A leucine on a loop of the target, a 4Fe-4S Mo/W bis-MGD-type domain-containing protein, lay where both chains of this antibody Fv converged. All structures and binding effects here were computed rather than measured, and they may be mistaken.

Target: MKEMICILCPMGCHLNIDIENDYKVTGNSCPKGAVYGKEELIAPKRVVTSIVRVSGGIHHMVPVKTDKPIPKELIFQCMELLKDIKIQSPQKIGAVVLNNILGTDANIVLTRDI

Starting Fv: VH: EVQLVQSGAEVKKPGESLKISCKGSGYTFTNDYIAWVRQMPGKGLEWMGMINPDDGLIRYSPSFQGQVTISADKSITTAYLQWSSLKASDTAMYYCARLRYGRDRLSLYWGQGTLVTVSS VL: DIVMTQTPLSSPVTLGQPASISCRSSQSGVLLVLSKYLSWLQQRPGQPPRLLIYKASKRDSGVPDRFSGSGAGTDFTLKISRVEAEDVGVYYCMQALQTPFTFGGGTKVEIK

A model of the two together, with the target as the first chain:
């Protein structure tokens, strides 16, 4: 049995995951909690948030994020990539800075206008 | 040692279907991709797309989207490239390649190639 | 799409002399990090491609030190300090920074 807290909603359910019984999840209040518990143990993924450099405007940096979670083992490499990116203003919130980062289905997108 | 073994050469007529394979050696990684690359006779390399066999995530090149189907069977560590209706212009060498985004490097290993000939 | 432009298309070289191959990417702000995912491939006649250089300048295992890669930003170079008969083939640059992944058009190295 593995224990964790579901972070999908304010309930904060205490999950129990039976690794030896096909990752069966108990303690969840909704179906999404069961999926979360299983996926977190098998293939952990995270949304990455960071900043990138900006040229040609009044702002020198802009916040960015992945538009979907990426595998945990790619987080460090994603952050290393982002610290060397520089983009040209103007750009709108949601603009894609880099598509399919590291082969994933996630893009790097702006979280504000510049 | 990482090996990619592709299915044998194919000779087909226009309009026929075809599915070729690329078998990896006994491993599964969450950050590994099997890519398909076309090389037309006397021409350069073209990336067609890739699949992560572990979660089934597929990315196609826009030039090949809707032209081919990429799939995988992770239980036998095999990726596939498939046409529903071949054209003469599909005559080419098709390579699979294993691509892995590591912390400090990109790993890239190539299969031996599958020659597909489509003629009347 | 990141377009990779390779020059020259053909590089006939006297045995033992140097060869230099250029790869230039299309203009883009994200291309400042392209070097991290820029590779050079060798394809000998009748063989599949082989990784020579990754991360713009790092030799893959078993690659002779006469091969060297350099460059940053949008401009990259593969050099062969002394061409040997076994170096005959076509060389490609490749980017795996973003999809679609793209290759240069290739440079044929041959002995004259």
């Amino acid at each position: 049995m593995k224990e964790m807290i579901c972070i999908l909603c304010p309930m904060g359910c205490h999950l129990n995951i039976d690794i030896e019984n096909d990752y069966k999840v108990t303690g969840n209040s909704c179906p999404k909690g069961a999926v979360y518990g299983k996926e977190e143990l098998i293939a952990p993924k995270r949304v990455v948030t960071s900043i990138v450099r900006v040229s040609g405007g009044i702002h020198h940096m802009v916040p960015v994020k992945t538009d979907k979670p990426i595998p945990k083992e790619l987080i460090f490499q994603c952050m290393e990539l982002l610290k060397d990116i520089k983009i040209q203003s103007p750009q709108k919130i949601g603009a894609v800075v880099l598509n399919n980062i590291l082969g994933t289905d996630a893009n790097i997108v702006l979280t504000r206008d510049i | 040692e990482v090996q990619l073994v592709q299915s044998g050469a194919e000779v087909k007529k226009p309009g026929e279907s075809l599915k070729i394979s690329c078998k990896g050696s006994g491993y599964t990684f969450t950050n590994d991709y099997i890519a398909w690359v076309r090389q037309m006779p006397g021409k350069g390399l073209e990336w067609m797309g890739m699949i992560n066999p572990d979660d089934g995530l597929i990315r196609y090149s826009p030039s090949f989207q809707g032209q081919v189907t990429i799939s995988a069977d992770k239980s036998i560590t095999t990726a596939y490239l498939q046409w529903s209706s071949l054209k003469a212009s599909d005559t080419a060498m098709y390579y699979c390649a294993r691509l892995r985004y590591g912390r400090d490097r990109l790993s890239l290993y190539w299969g031996q190639g599958t020659l597909v000939t489509v003629s009347s | 799409d990141i377009v990779m432009t390779q020059t020259p298309l053909s590089s006939p070289v006297t045995l033992g002399q140097p060869a230099s191959i250029s790869c230039r990417s299309s203009q883009s702000g994200v291309l400042l990090v392209l070097s991290k995912y820029l590779s050079w491939l060798q394809q000998r006649p009748g063989q599949p491609p082989r990784l020579l250089i990754y991360k713009a300048s790092k030799r893959d295992s078993g690659v002779p030190d006469r091969f060297s890669g350099s460059g940053a930003g949008t401009d990259f170079t593969l050099k062969i300090s002394r061409v040997e008969a076994e170096d005959v083939g076509v060389y490609y640059c490749m980017q795996a920074l973003q999809t679609p992944f793209t290759f240069g058009g290739g440079t044929k190295v041959e002995i004259k």

Numbering runs sequentially along each chain. Antibody residues are marked VH or VL, and unmarked ones belong to the target. That leucine, Leu102, touched VH Tyr33, VH Tyr101 and VL Tyr37. The site took in the surrounding stretch from Leu98 to Asp105 and a neighbouring helix bearing Gln77, Glu80, Leu81 and Asp84.

## Trial 1: CDR-H2 and CDR-L1

The mutations were VH Leu57 to Tyr, VH Arg59 to His, VL Gly29 to Gln and VL Val33 to Tyr. The leucine had rested on Thr104 and Asp105, the arginine on Asn100 and Asp105, and the valine on Leu81 and Asp84, while the glycine grazed Lys86. The variant was predicted to bind far more weakly than the starting design. No reliable pose emerged to explain why.

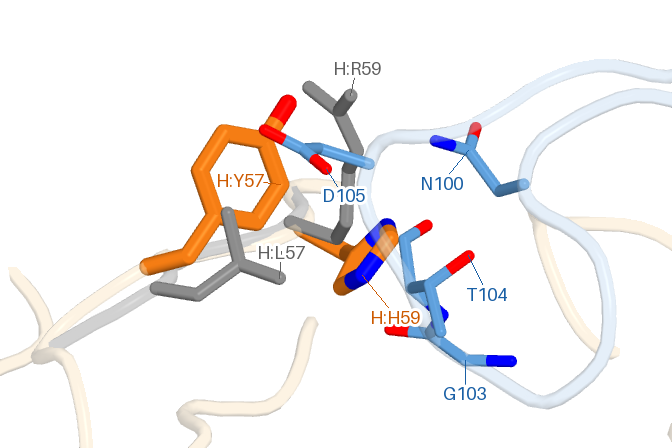
VH Arg59 to His and VH Leu57 to Tyr are overlaid on the earlier pose, with old side chains gray, new ones orange, and target Asn100, Gly103, Thr104 and Asp105 blue. In every panel, a dashed line is a polar contact in that particular model; a bond that most other predictions lack is treated as absent in the text.

## Trial 2: VH position 33

VH Tyr33 to His replaced a CDR-H1 residue that hydrogen-bonded to the Leu102 backbone and lay against Gly103. It was predicted to be tolerated, and the starting design remained the incumbent. The Fv docked differently, with the histidine just brushing Asn107, so this said little about the tyrosine's value in the original pose.

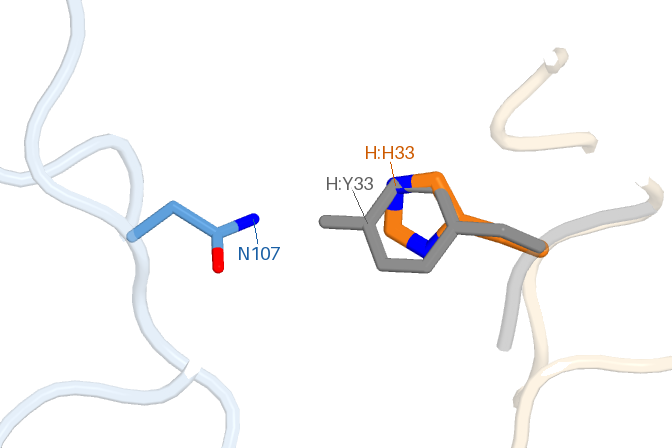
VH Tyr33 to His is shown near Asn107, with the old binder laid onto the new pose.

## Trial 3: VL position 31

VL Leu31 to Ser changed a CDR-L1 residue with no lasting target contact. This was predicted to boost binding, and the variant became the incumbent. The serine found no steady partner either, and VH Arg59 stopped packing against Asn100. The contacts did not explain the gain, though a small polar residue may have suited the loop better.

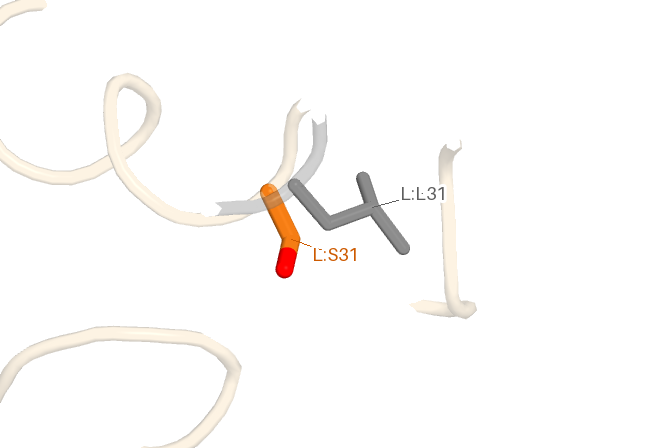
VL Leu31 to Ser is shown with no target residue close enough to draw.

## Trial 4: CDR-H1, CDR-H2 and CDR-L3

VH Thr30 to His and VH Asn31 to Tyr, both beside Glu73, came with VH Arg59 to Tyr and VL Gln98 to Phe. The arginine had hydrogen-bonded to Asn100, and the glutamine had skimmed Leu98, Asn99 and Asn100. Together they were predicted to be severely damaging. Four new rings may have crowded the interface, but there was no trustworthy pose to check.

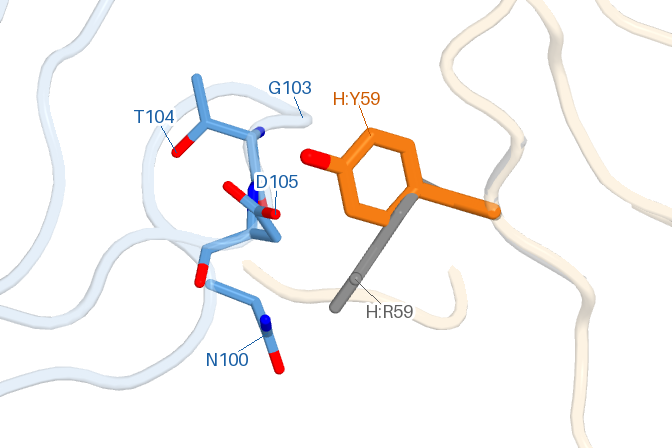
VH Arg59 to Tyr is overlaid on the earlier pose near Asn100 and Asp105.

## Trial 5: VL position 37

VL Tyr37 to Phe altered a CDR-L1 residue that hydrogen-bonded to the Gln77 backbone and leaned on Leu102. The mutation was predicted to diminish binding sharply, and the Fv could not be placed with confidence. Phenylalanine keeps the ring and lacks only the hydroxyl, which suggested that this hydrogen bond helped anchor VL to the helix.

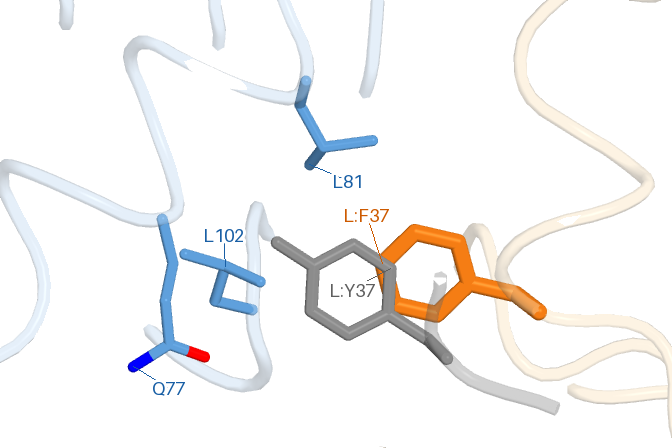
VL Tyr37 to Phe is shown with Gln77, Leu81 and Leu102.

## Trial 6: VH position 105

VH Arg105 to Glu reversed a CDR-H3 charge that had no persistent target contact. Far weaker binding was predicted, with no dependable pose. Direct contacts offered no explanation. The glutamate might have disturbed the loop or been repelled by the target's acidic residues.

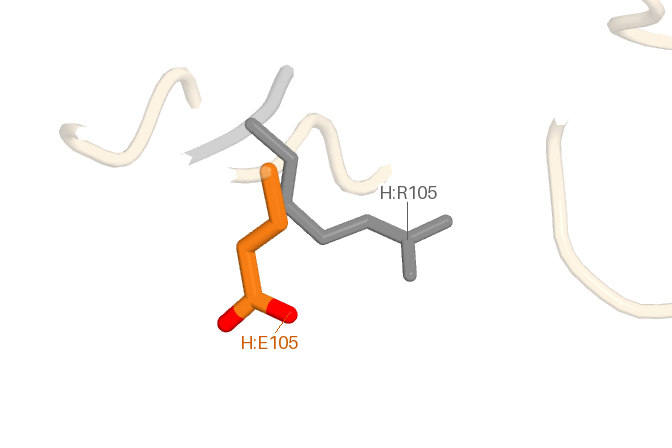
VH Arg105 to Glu is overlaid on the earlier pose, with no target residue in range.

## Trial 7: CDR-H2, CDR-L1 and CDR-L3

This trial combined VH Leu57 to Asn, VL Val30 to Met, VL Lys36 to Tyr and VL Gln98 to Tyr. The leucine had touched Thr104 and Asp105, the valine and glutamine lay by Leu98, and the lysine formed salt bridges with Glu80 and Asp84. The set was predicted to be highly damaging and gave no clear pose. Losing the salt bridges was one plausible cause among several.

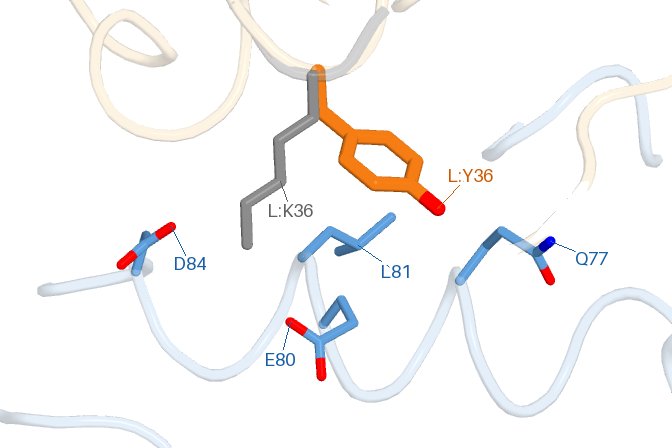
VL Lys36 to Tyr is overlaid on the earlier pose beside Glu80 and Asp84.

## Trial 8: VL position 98

VL Gln98 to Tyr was then made alone, where CDR-L3 lightly touched Leu98, Asn99 and Asn100. This variant was predicted to bind much more weakly than the incumbent. Its pose was uncertain, but the position may have lacked room for a ring. This mutation could have sufficed for the loss in trial 7.

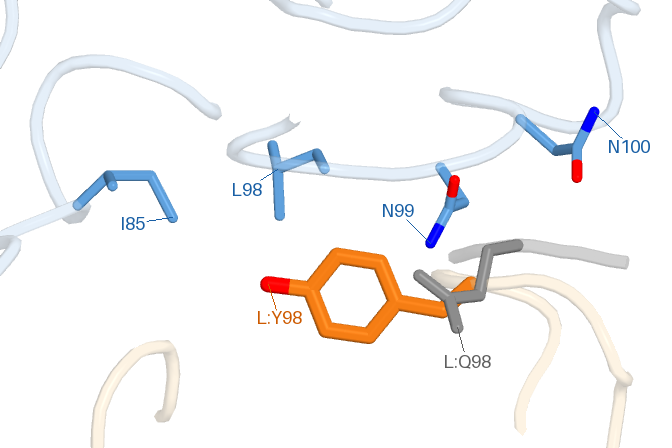
VL Gln98 to Tyr is shown with Ile85, Leu98, Asn99 and Asn100.

## Trial 9: CDR-H2, CDR-H3 and CDR-L3

VH Arg59 to Glu and VH Tyr101 to Ala accompanied VL Ala96 to Phe and VL Leu97 to Thr. The arginine had met Asn100 and Asp105, and the tyrosine Leu74 and Leu102. The leucine shared a backbone hydrogen bond with Leu102, while the alanine had no steady contact. The combination was predicted to diminish binding greatly, leaving no credible pose. Disrupted packing around Leu102 or repulsion from Asp105 could have contributed.

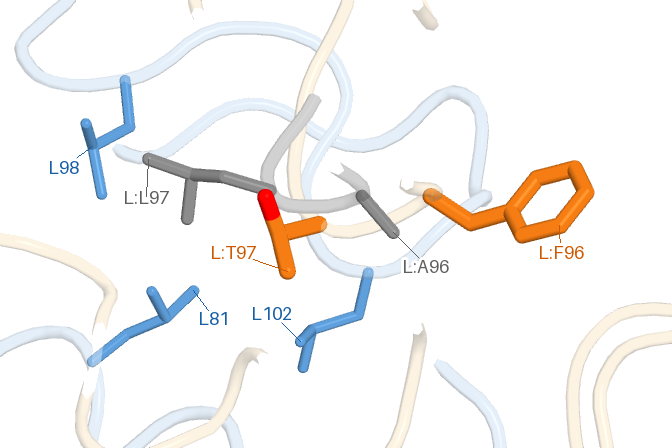
VL Leu97 to Thr and VL Ala96 to Phe are shown with Leu81, Leu98 and Leu102.

## Trial 10: CDR-H1, CDR-H3 and CDR-L1

The mutations were VH Asn31 to Leu, VH Leu108 to Pro, VL Leu32 to Ile and VL Lys36 to Glu. In order, the old residues had touched Glu73, nothing consistently, Asp84, and both Glu80 and Asp84. Much weaker binding was predicted. The pose was unresolved, but a glutamate facing two acids was a likely liability, and proline may have distorted CDR-H3.

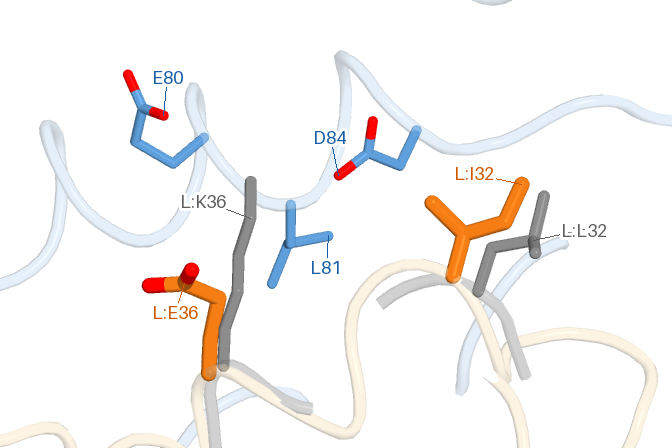
VL Lys36 to Glu and VL Leu32 to Ile are overlaid on the earlier pose by Glu80, Leu81 and Asp84.

## Trial 11: VH position 59 and CDR-L1

VH Arg59 to Ala, beside Asn100 and Asp105, was joined by VL Gly29 to Glu, VL Val33 to Thr and VL Lys36 to Ile, which collectively faced Glu80, Leu81, Asp84 and Lys86. These were predicted to be very damaging, and no convincing pose formed. Removing two positive charges near target acids may have been responsible, though neither removal was tested alone.

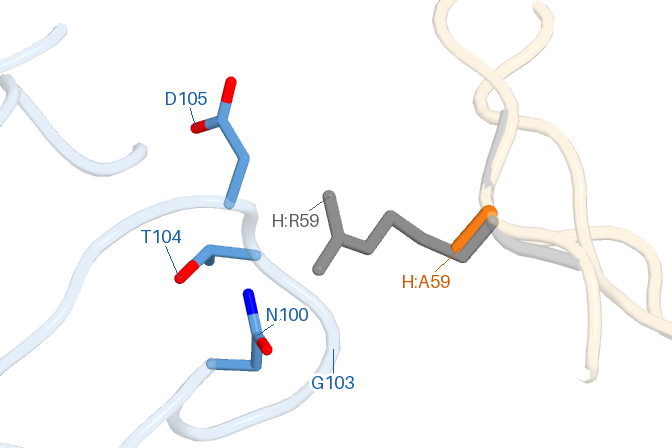
VH Arg59 to Ala is overlaid on the earlier pose near Asn100 and Asp105.

## Trial 12: Four loops

This trial made VH Asp54 to Gly, VH Leu106 to Ile, VL Val33 to Pro and VL Ala96 to His. Only the valine had held steady contacts, with Leu81 and Asp84. The set was predicted to be advantageous, and all four were carried forward.

The proline kept the valine's contacts, the glycine grazed Ala43, the histidine brushed Leu102, and the isoleucine had no regular partner. VL Tyr37 gained a hydrogen bond to the Gln77 side chain, while VL Val30 left Leu98. Proline may have stiffened CDR-L1 in a useful shape, but no single mutation could be credited.

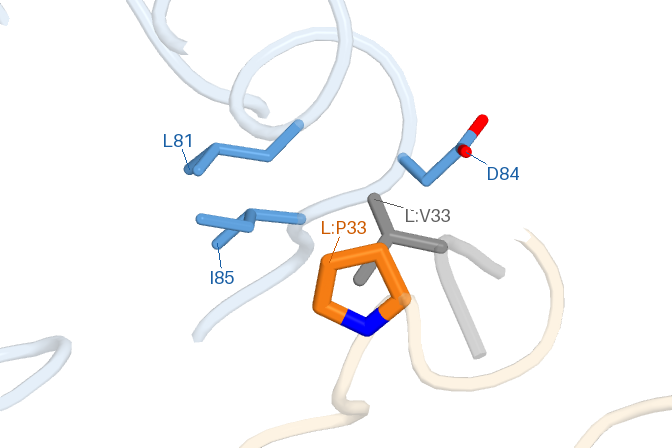
VL Val33 to Pro is shown with Leu81, Asp84 and Ile85.

## Trial 13: VL position 32

VL Leu32 to Ser replaced a CDR-L1 residue that now only skimmed Leu98. The variant was predicted to bind more tightly and became the incumbent. The serine hydrogen-bonded to the Asp84 backbone, VL Lys36 added packing against Asp84, and VH Tyr33 reached Leu74. Trading an underused hydrophobic group for a small polar one probably let the loop settle against the helix.

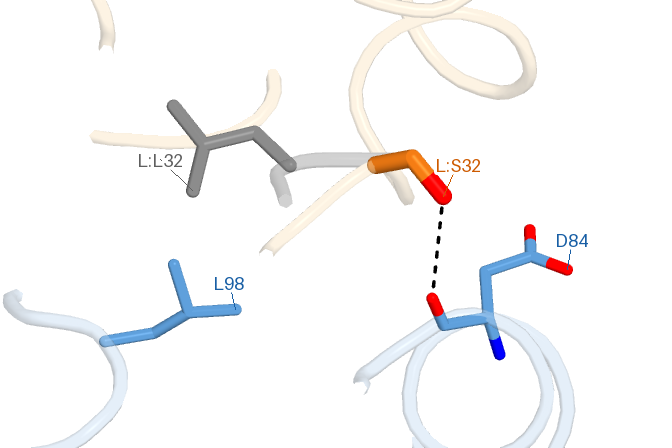
VL Leu32 to Ser is shown with Asp84 and Leu98.

## Trial 14: VL position 36

VL Lys36 to Arg changed the residue that paired with Glu80 and Asp84 and hydrogen-bonded to the Glu80 backbone. The swap was predicted to be tolerated without gain, so lysine stayed. Arginine preserved those interactions and also packed against Glu80, while VL Val30 lost contact with Ile87. Either positive side chain seemed able to serve this acidic pair.

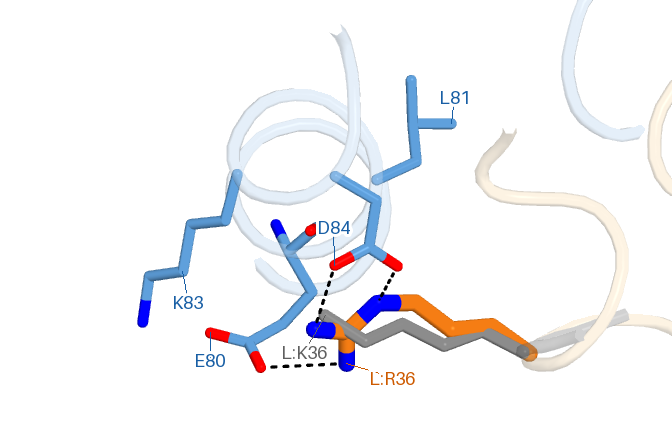
VL Lys36 to Arg is shown with Glu80, Leu81, Lys83 and Asp84.

## Trial 15: VH position 101

VH Tyr101 to Ile replaced the CDR-H3 ring lying against Leu74, Gln77 and Leu102. It was predicted to diminish binding severely. The pose shifted, the isoleucine met Asn100 instead, and VH Tyr33, VH Leu57 and VL Val30 lost their respective contacts with Leu74, Thr104 and Ile87. A shorter, branched side chain apparently could not bridge helix and loop as the ring had.

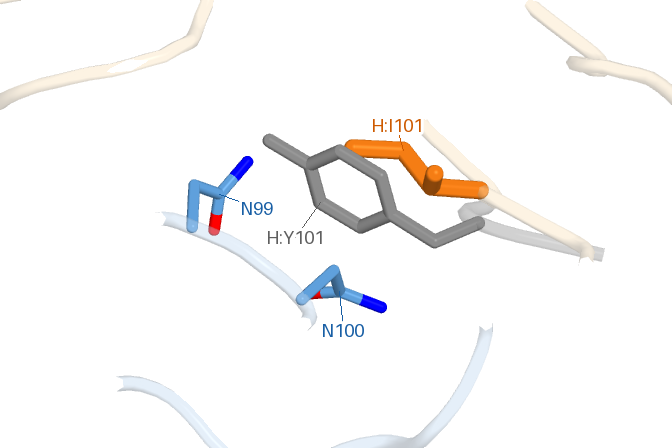
VH Tyr101 to Ile is shown near Asn99 and Asn100, with the old binder laid onto the new pose.

## What the predictions favored

The best design came from trial 13 and was predicted to bind far more tightly than the start, with moderate confidence in its modelled interface. It carried VH Asp54 to Gly, VH Leu106 to Ile, VL Leu31 to Ser, VL Leu32 to Ser, VL Val33 to Pro and VL Ala96 to His.

Final Fv: VH: EVQLVQSGAEVKKPGESLKISCKGSGYTFTNDYIAWVRQMPGKGLEWMGMINPGDGLIRYSPSFQGQVTISADKSITTAYLQWSSLKASDTAMYYCARLRYGRDRISLYWGQGTLVTVSS VL: DIVMTQTPLSSPVTLGQPASISCRSSQSGVSSPLSKYLSWLQQRPGQPPRLLIYKASKRDSGVPDRFSGSGAGTDFTLKISRVEAEDVGVYYCMQHLQTPFTFGGGTKVEIK

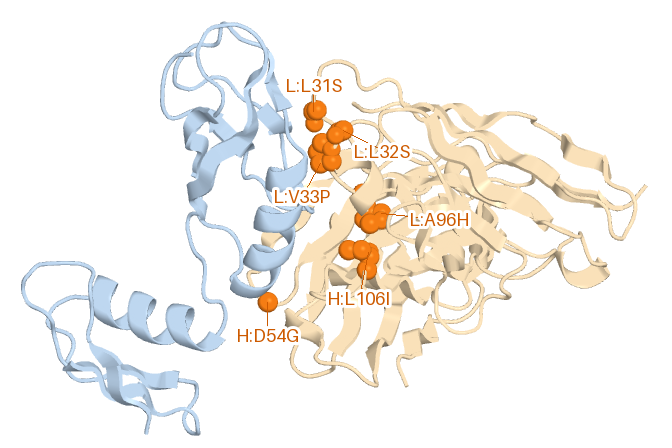
The final complex is shown with the target pale blue, the binder pale orange and the mutated side chains as orange spheres.

The predictions favored tyrosines spanning Gln77 and Leu102, with a broad ring at VH Tyr101 and an intact hydroxyl at VL Tyr37. Along the helix, they favored lysine or arginine at VL position 36, facing Glu80 and Asp84. They also preferred serine to leucine at VL positions 31 and 32, which in the final model hydrogen-bonded to the backbones of Lys86 and Asp84. The adjoining target loop was held by backbone hydrogen bonds from VL Leu97 and VL Thr99 and by the side chains of VH Leu57 and VH Arg59, although none of these was tested alone.

The clearest things to avoid were tyrosine at VL position 98, glutamate at VH position 105, phenylalanine at VL position 37 and isoleucine at VH position 101. Removing the positive charge from VH Arg59 or VL Lys36 also looked risky, though that evidence came only from combined mutations.